The site on this Myxococcaceae acyl carrier protein poses a mixed chemical problem: greasy helical side chains lie among acidic ones, with loops at the edges. A binder has to cover the hydrophobic surface while giving nearby charges and backbone groups a partner or access to water.

The target sequence: MISLLASTEGRTSSAYSAEAAQHVGQRSINSVPHVCDIVKLVVKDHSGADFESITPEARLIEDLGMDYLDHIEFIMDLEDTFFIEIPDEEAEKIITVGDACDYVIESLPD

The starting binder, a nanobody: QVQLVESGGGLVQPGRSLRLSCAASGYTISNYIIAWYRQAPGKQRELVASINIRGKELYADSVKGRFTISRDNGKNTVYLQMNSLKPEDTAVYYCNVVNSDYWGQGTQVTVSS

Predicted starting complex, target first:
């Protein structure tokens, strides 16, 4: 949790909710919000949800209206957008917008 | 020393076009995602567009159909073509190498009668 978000300071999945610039272990805290900005655009593209409802706590399927195919396409689009790999085992753990952001941040080079 | 330099901003009337450039030096940007952000007075900085290493483009809804991001890796430069400009597009525009904290100094775009 805290170490997950961090700069080793985590808060639950809400690391991106109020003070999105905190809590990253592998990047400067200033870069975390920028990656998630792009992730949220990808979420919007595959869910059709209002941008205001796309919060780090929002569940992709249950809250934002993706079905299973939407989720698969979303994962593929993340891989394409960020040029990363998301194995099926990891994709199954991406439940919320914040989960997606966390995975992408951890997977990017630098 | 890594530098990103934005240029091409200015004062224009609504409905006109501008083309912004983000030139990088000291760093090869071809393997990185590049984004344009903007910040209007009194507002938080917001994502405008991004382009990945393969040329895939993403846009904020407020600019879709009007703005086009592109990259020229041979010149180590990313562009933002801004058409049909509106007063709401008035802001300082910044480019950013995503996930590496490299930012430019910004270029002012003012859309006003």

Both chains are numbered sequentially, without an antibody numbering scheme. All structures and changes in binding here come from computation, not measurement. Each round tests one or two swaps on the incumbent, the best design so far, and contacts are always with target residues.

The binder's I53, in CDR2, rests against the target's F83. Is predicted binding up, down or flat after I53Y?

Flat. Tyrosine also rests on F83, while the binder's K56 loses its hydrogen bond to the target's T81. An aromatic ring seems to add little here.

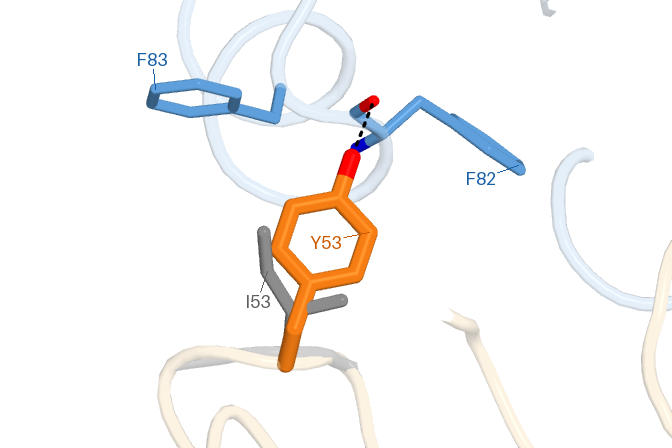
I53Y near the target's F82 and F83, with the old side chain gray, the new one orange and target residues blue. These views use one predicted model apiece and draw its polar contacts as dashes; the description keeps to bonds found in a majority of the models.

Also in CDR2, K56 forms salt bridges with the target's D77 and D80 and hydrogen-bonds to T81, while Y59 grazes the target's L41. Do K56L and Y59W together diminish binding?

No, it is predicted to be undiminished. Leucine keeps only a nonpolar contact with D80, and tryptophan still grazes L41. The pose shifts, breaking the salt bridge from the binder's K64 to the target's D45, but the binder's N99 gains backbone partners at I105 and L108, perhaps compensating.

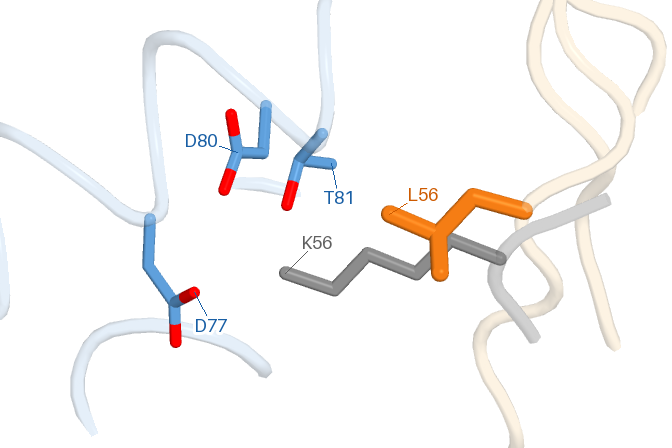
K56L beside the target's D77, D80 and T81.

N52 in CDR2 hydrogen-bonds to the target backbone at D80 and T81. What is the best estimate: does N52T strengthen, weaken or preserve binding?

It weakens it, by this estimate. Threonine merely leans on T81, and in the shifted pose the binder's R54 replaces K56 as the salt-bridge partner of D80. The shorter side chain probably cannot reach the backbone as the amide does.

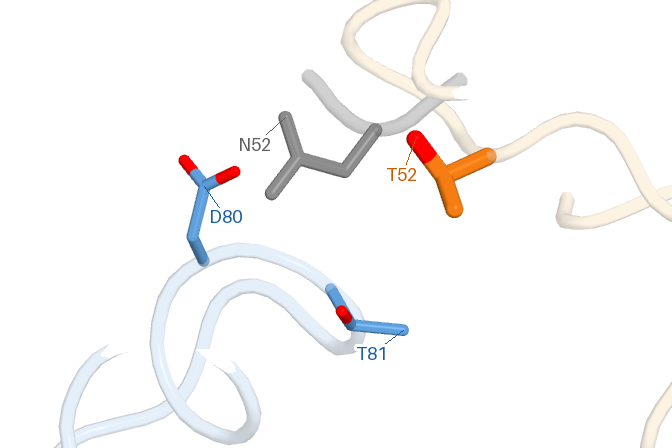
N52T with the target's D80 and T81.

R54 in CDR2 lies against the target's F83. Would R54L improve, impair or maintain binding?

The prediction is that it maintains it. Leucine covers F83 too, though the pose moves and the binder's K56 lets go of T81. This contact apparently needs no positive charge.

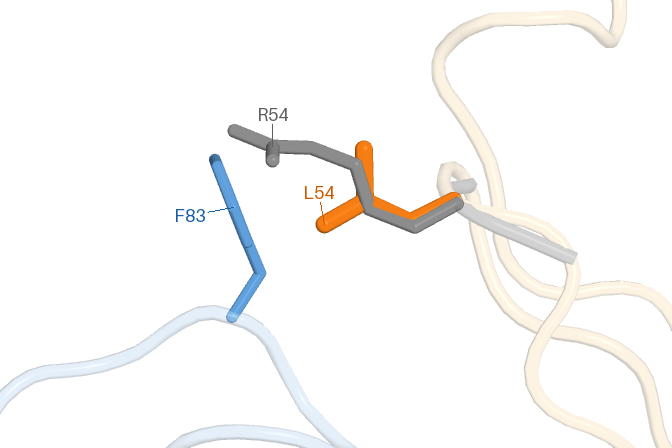
R54L next to the target's F83.

S100 in CDR3 has no lasting contact with the target. Up, down or flat: binding after S100D?

Flat, as modelled. The pose shifts and aspartate only brushes the target's H34, presumably leaving its charge in water.

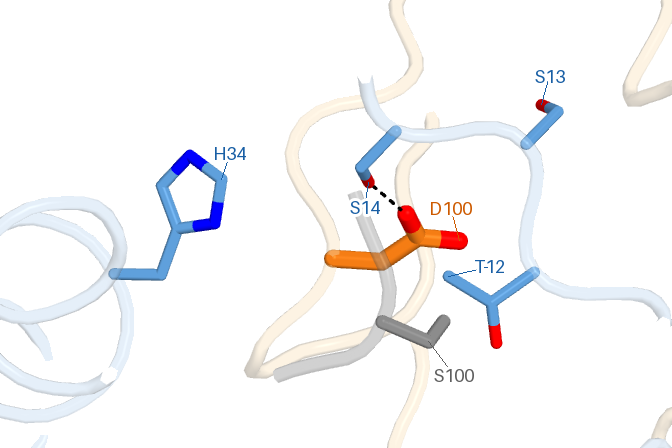
S100D with the target's T12, S13, S14 and H34.

L58 in CDR2 skims the target's I38, L41, V42, D45 and T81, and D101 in CDR3 skims its S28, N30 and S31. Is binding diminished with L58H and D101E?

No, the model leaves it about level. Histidine settles against L41 and V42 and hydrogen-bonds to D45 and T81, while glutamate just reaches S28. The binder's K56 loses its bond to T81, so the new bonds may largely replace ones to protein or water.

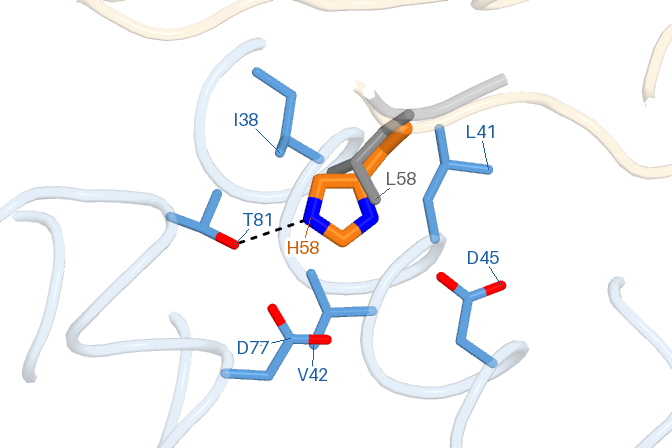
L58H among the target's I38, L41, V42, D45, D77 and T81.

The binder's R54 covers the target's F83, and K56 engages D77, D80 and T81. Do R54D and K56R strengthen, weaken or preserve binding?

They weaken it, by the computed estimate. Aspartate still touches F83, and arginine holds D77 and T81 but misses D80. A carboxylate may be unwelcome near this acidic helix, though the paired swaps leave the cause open.

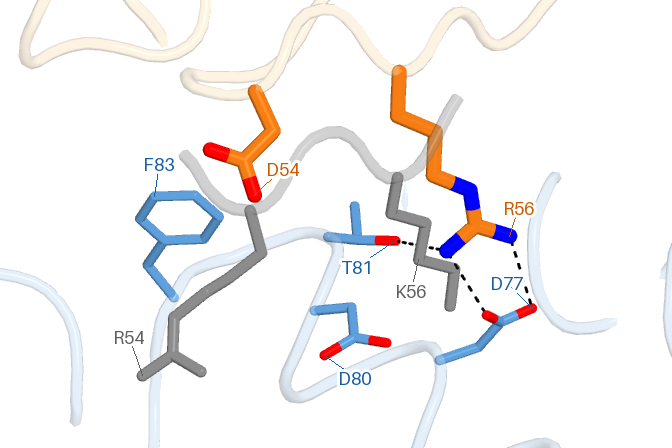
R54D and K56R with the target's D77, D80, T81 and F83.

Y32 in CDR1 makes no persistent target contact. Is Y32R expected to improve, impair or maintain binding?

It likely improves it, and joins the incumbent. Arginine only brushes the target's last residues, P109 and D110. Its long reach and guanidinium group may suit that acidic chain end, but such faint contacts do not fully explain the gain.

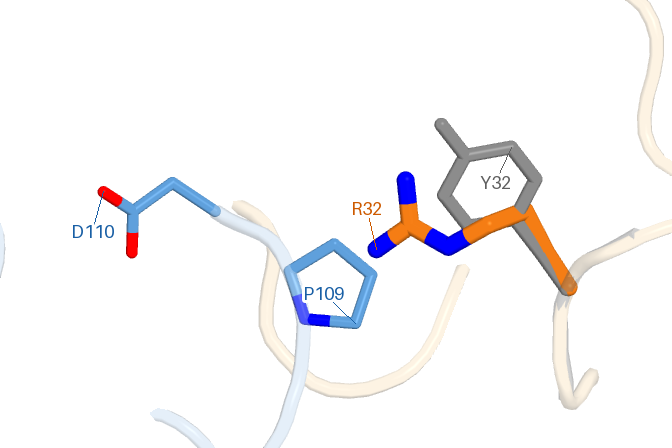
Y32R near the target's P109 and D110.

The binder's D101 now lightly touches the target's N30 and S31. Is binding up, down or flat after D101N?

Flat, in the prediction. Asparagine hydrogen-bonds to N30 in a shifted pose. An exposed bond like this may be worth little more than one to water.

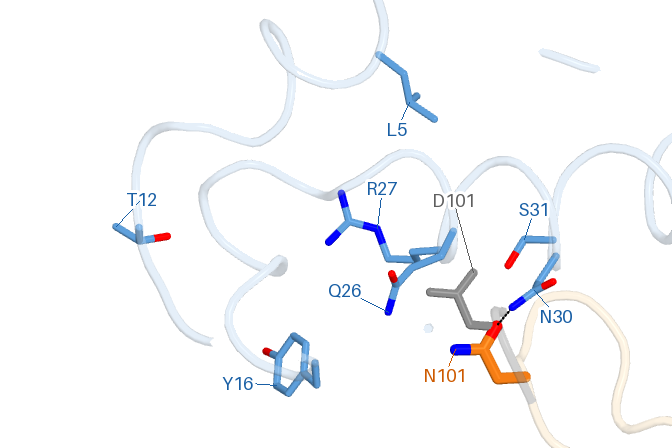
D101N with the target's L5, T12, Y16, Q26, R27, N30 and S31.

I33 in CDR1 sits against the target's F82, and I53 against its F83. Is binding diminished in the variant with I33V and I53P?

No, it is predicted to be enhanced, and both swaps enter the incumbent. Each keeps its phenylalanine. The binder's R32 now rests on P109 and bonds to its backbone, and the framework's Y37 bonds to the backbone of H34, while the binder's N52 and K56 lose their bonds to T81. Smaller side chains may let the binder settle differently, and proline may stiffen CDR2, but neither swap can be credited alone.

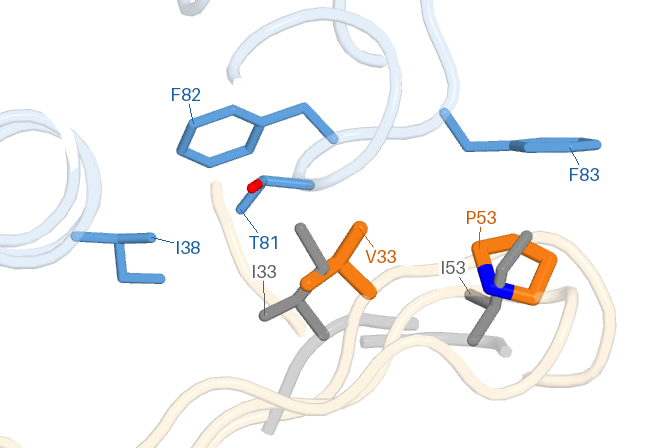
I33V and I53P with the target's I38, T81, F82 and F83.

N99 in CDR3 touches the target's R27, V35 and L108 and hydrogen-bonds to its backbone at I105, L108 and P109. Does N99Q strengthen, weaken or preserve binding?

It weakens it greatly, by this estimate. Glutamine stays near V35 and L108, but of those bonds keeps only the one to I105. The pose shifts, its own backbone bonds to the target's H34, and the framework's W103 leaves that histidine. The extra methylene probably pushes the amide out of register.

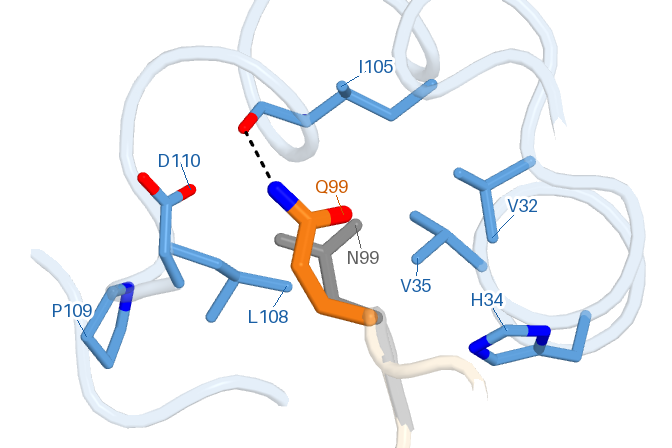
N99Q with the target's V32, H34, V35, I105, L108, P109 and D110.

In this incumbent, D101 touches and hydrogen-bonds to the target's S28. Would D101N now improve, impair or maintain binding?

It improves predicted binding and is carried forward. Asparagine has no stable contact, and the framework's L47 slips off the target's L41, so contacts do not explain the gain. Shedding negative charge may help against an acidic target, but the same swap was neutral earlier, so any benefit depends on context.

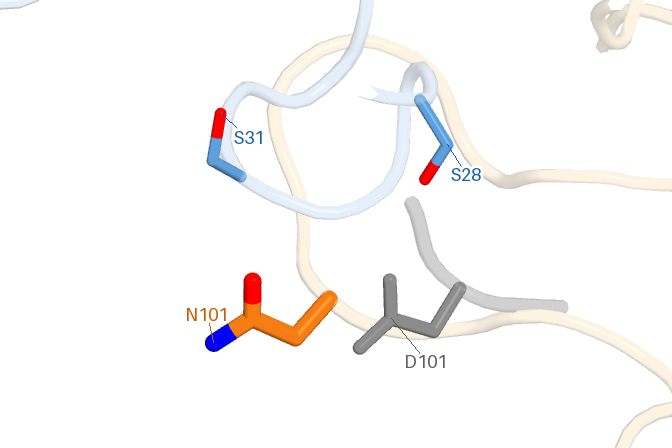
D101N with the target's S28 and S31.

The binder's N52 retains its hydrogen bond to the target backbone at D80. Up, down or flat after N52Y?

Predicted binding is far down. The model finds no trustworthy placement for the binder, so new contacts cannot be read. Together with the threonine result, this suggests a spot fitted to a small amide.

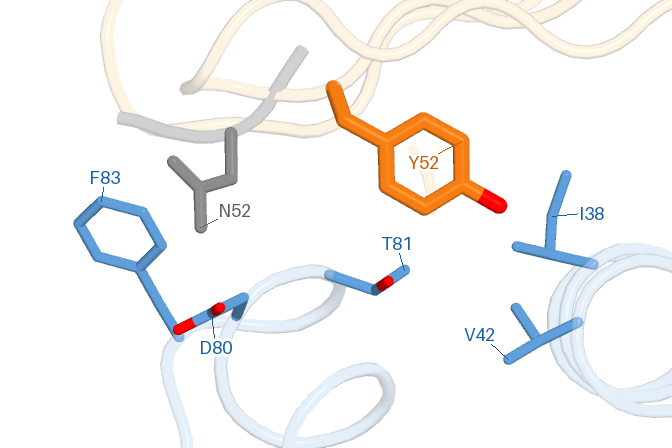
N52Y with the target's I38, V42, D80, T81 and F83.

The binder's R32 lies on the target's P109 and bonds to its backbone. Is binding diminished in the R32K variant?

Yes, sharply, in the model. Lysine bonds to the backbone of D110 instead, the pose shifts, and the binder's N99 loses its bond to P109. The charge is unchanged, so arginine's flat, hydrogen-bonding head is probably what matters.

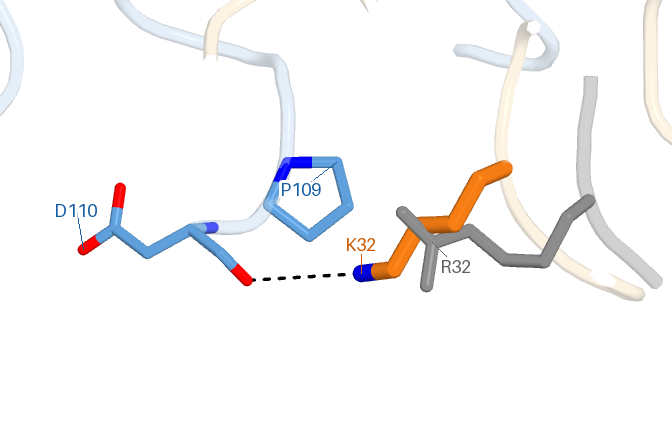
R32K beside the target's P109 and D110.

The binder's K56 bridges the target's D77 and D80 and leans on D80 and T81. Does K56R alone strengthen, weaken or preserve binding?

It preserves it, by this estimate. Arginine keeps the salt bridges, so either cation seems to serve. That hints that R54D drove the earlier paired loss, although the incumbent has since changed.

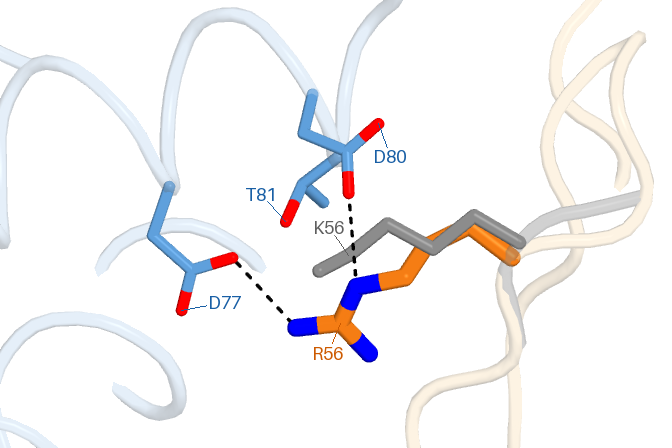
K56R facing the target's D77, D80 and T81.

The binder's L58 rests on the target's L41, and S100 grazes D110. Would L58Q with S100G improve, impair or maintain binding?

The pair is predicted to impair it severely. Glutamine trades L41 for a hydrogen bond to T81, glycine makes no steady contact, and the binder's R32 loses its bond to P109. Lost hydrophobic cover or a looser CDR3 could be responsible, and this round cannot separate them.

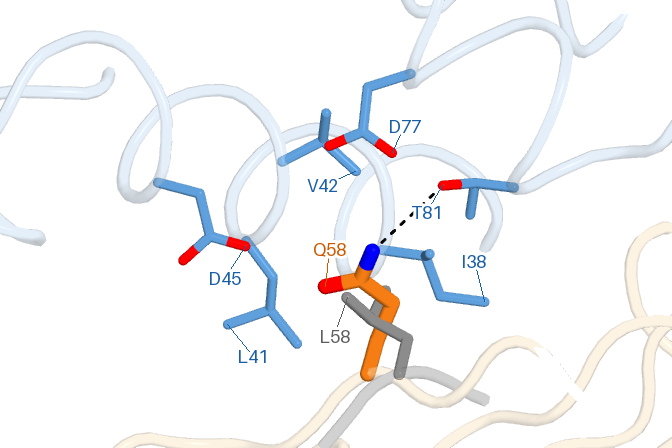
L58Q among the target's I38, L41, V42, D45, D77 and T81.

With the binder's S100 still just reaching the target's D110, is binding up, down or flat after S100I?

Down, as computed. Isoleucine presses against D110 and its backbone bonds to the target's H34, while the binder's W103 loses H34. Other framework contacts are gained, but a branched, greasy group may fit poorly at this polar edge.

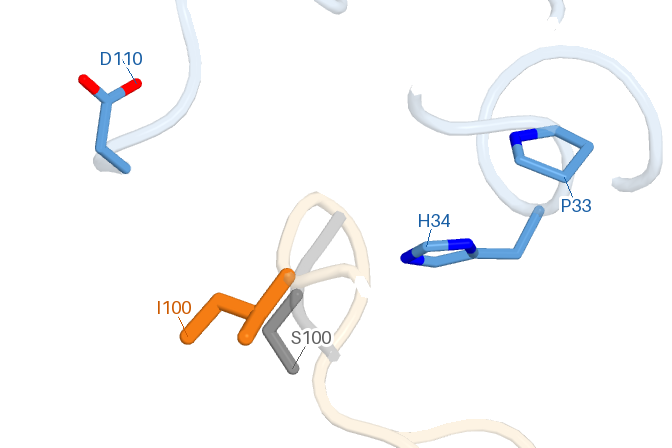
S100I with the target's P33, H34 and D110.

The best design overall carries Y32R, I33V, I53P and D101N. It is predicted to bind far better than the start, with a confidently modelled interface.

Its sequence: QVQLVESGGGLVQPGRSLRLSCAASGYTISNRVIAWYRQAPGKQRELVASINPRGKELYADSVKGRFTISRDNGKNTVYLQMNSLKPEDTAVYYCNVVNSNYWGQGTQVTVSS

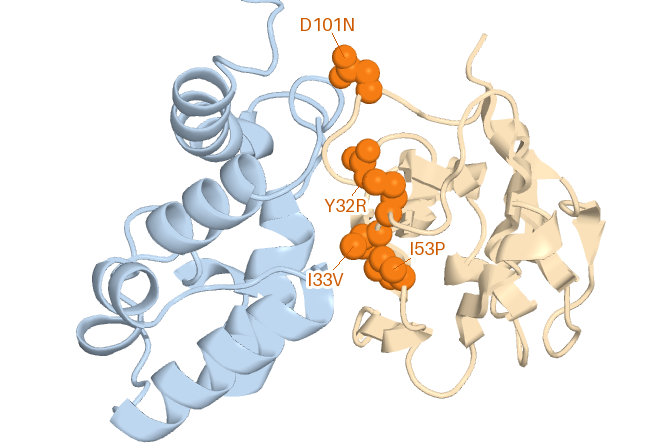
The final complex, with the target pale blue, the binder pale orange and the changed side chains as orange spheres.

What, then, does this target want? The predictions favor precise partners for its backbone: arginine at binder position 32 for P109, asparagine at 52 for D80, and asparagine at 99 for I105, L108 and P109. Even lysine at 32 or glutamine at 99 is costly.

They also favor compact nonpolar residues on the target's F82 and F83, with the binder's V33 and P53 supported as a pair. Binder position 54 accepts arginine or leucine, and 56 accepts either arginine or lysine opposite the acids. The binder's L47, L58 and V98 cover the target's I38 and L41, its Y37 and W103 flank H34, and its D61 and K64 pair with K44 and D45.

The modelled results favor serine at binder position 100 and, in the final setting, neutral asparagine at 101. They argue against threonine or tyrosine at 52, isoleucine at 100 and, more tentatively, an acid at 54. A new contact alone is no assurance of better predicted binding.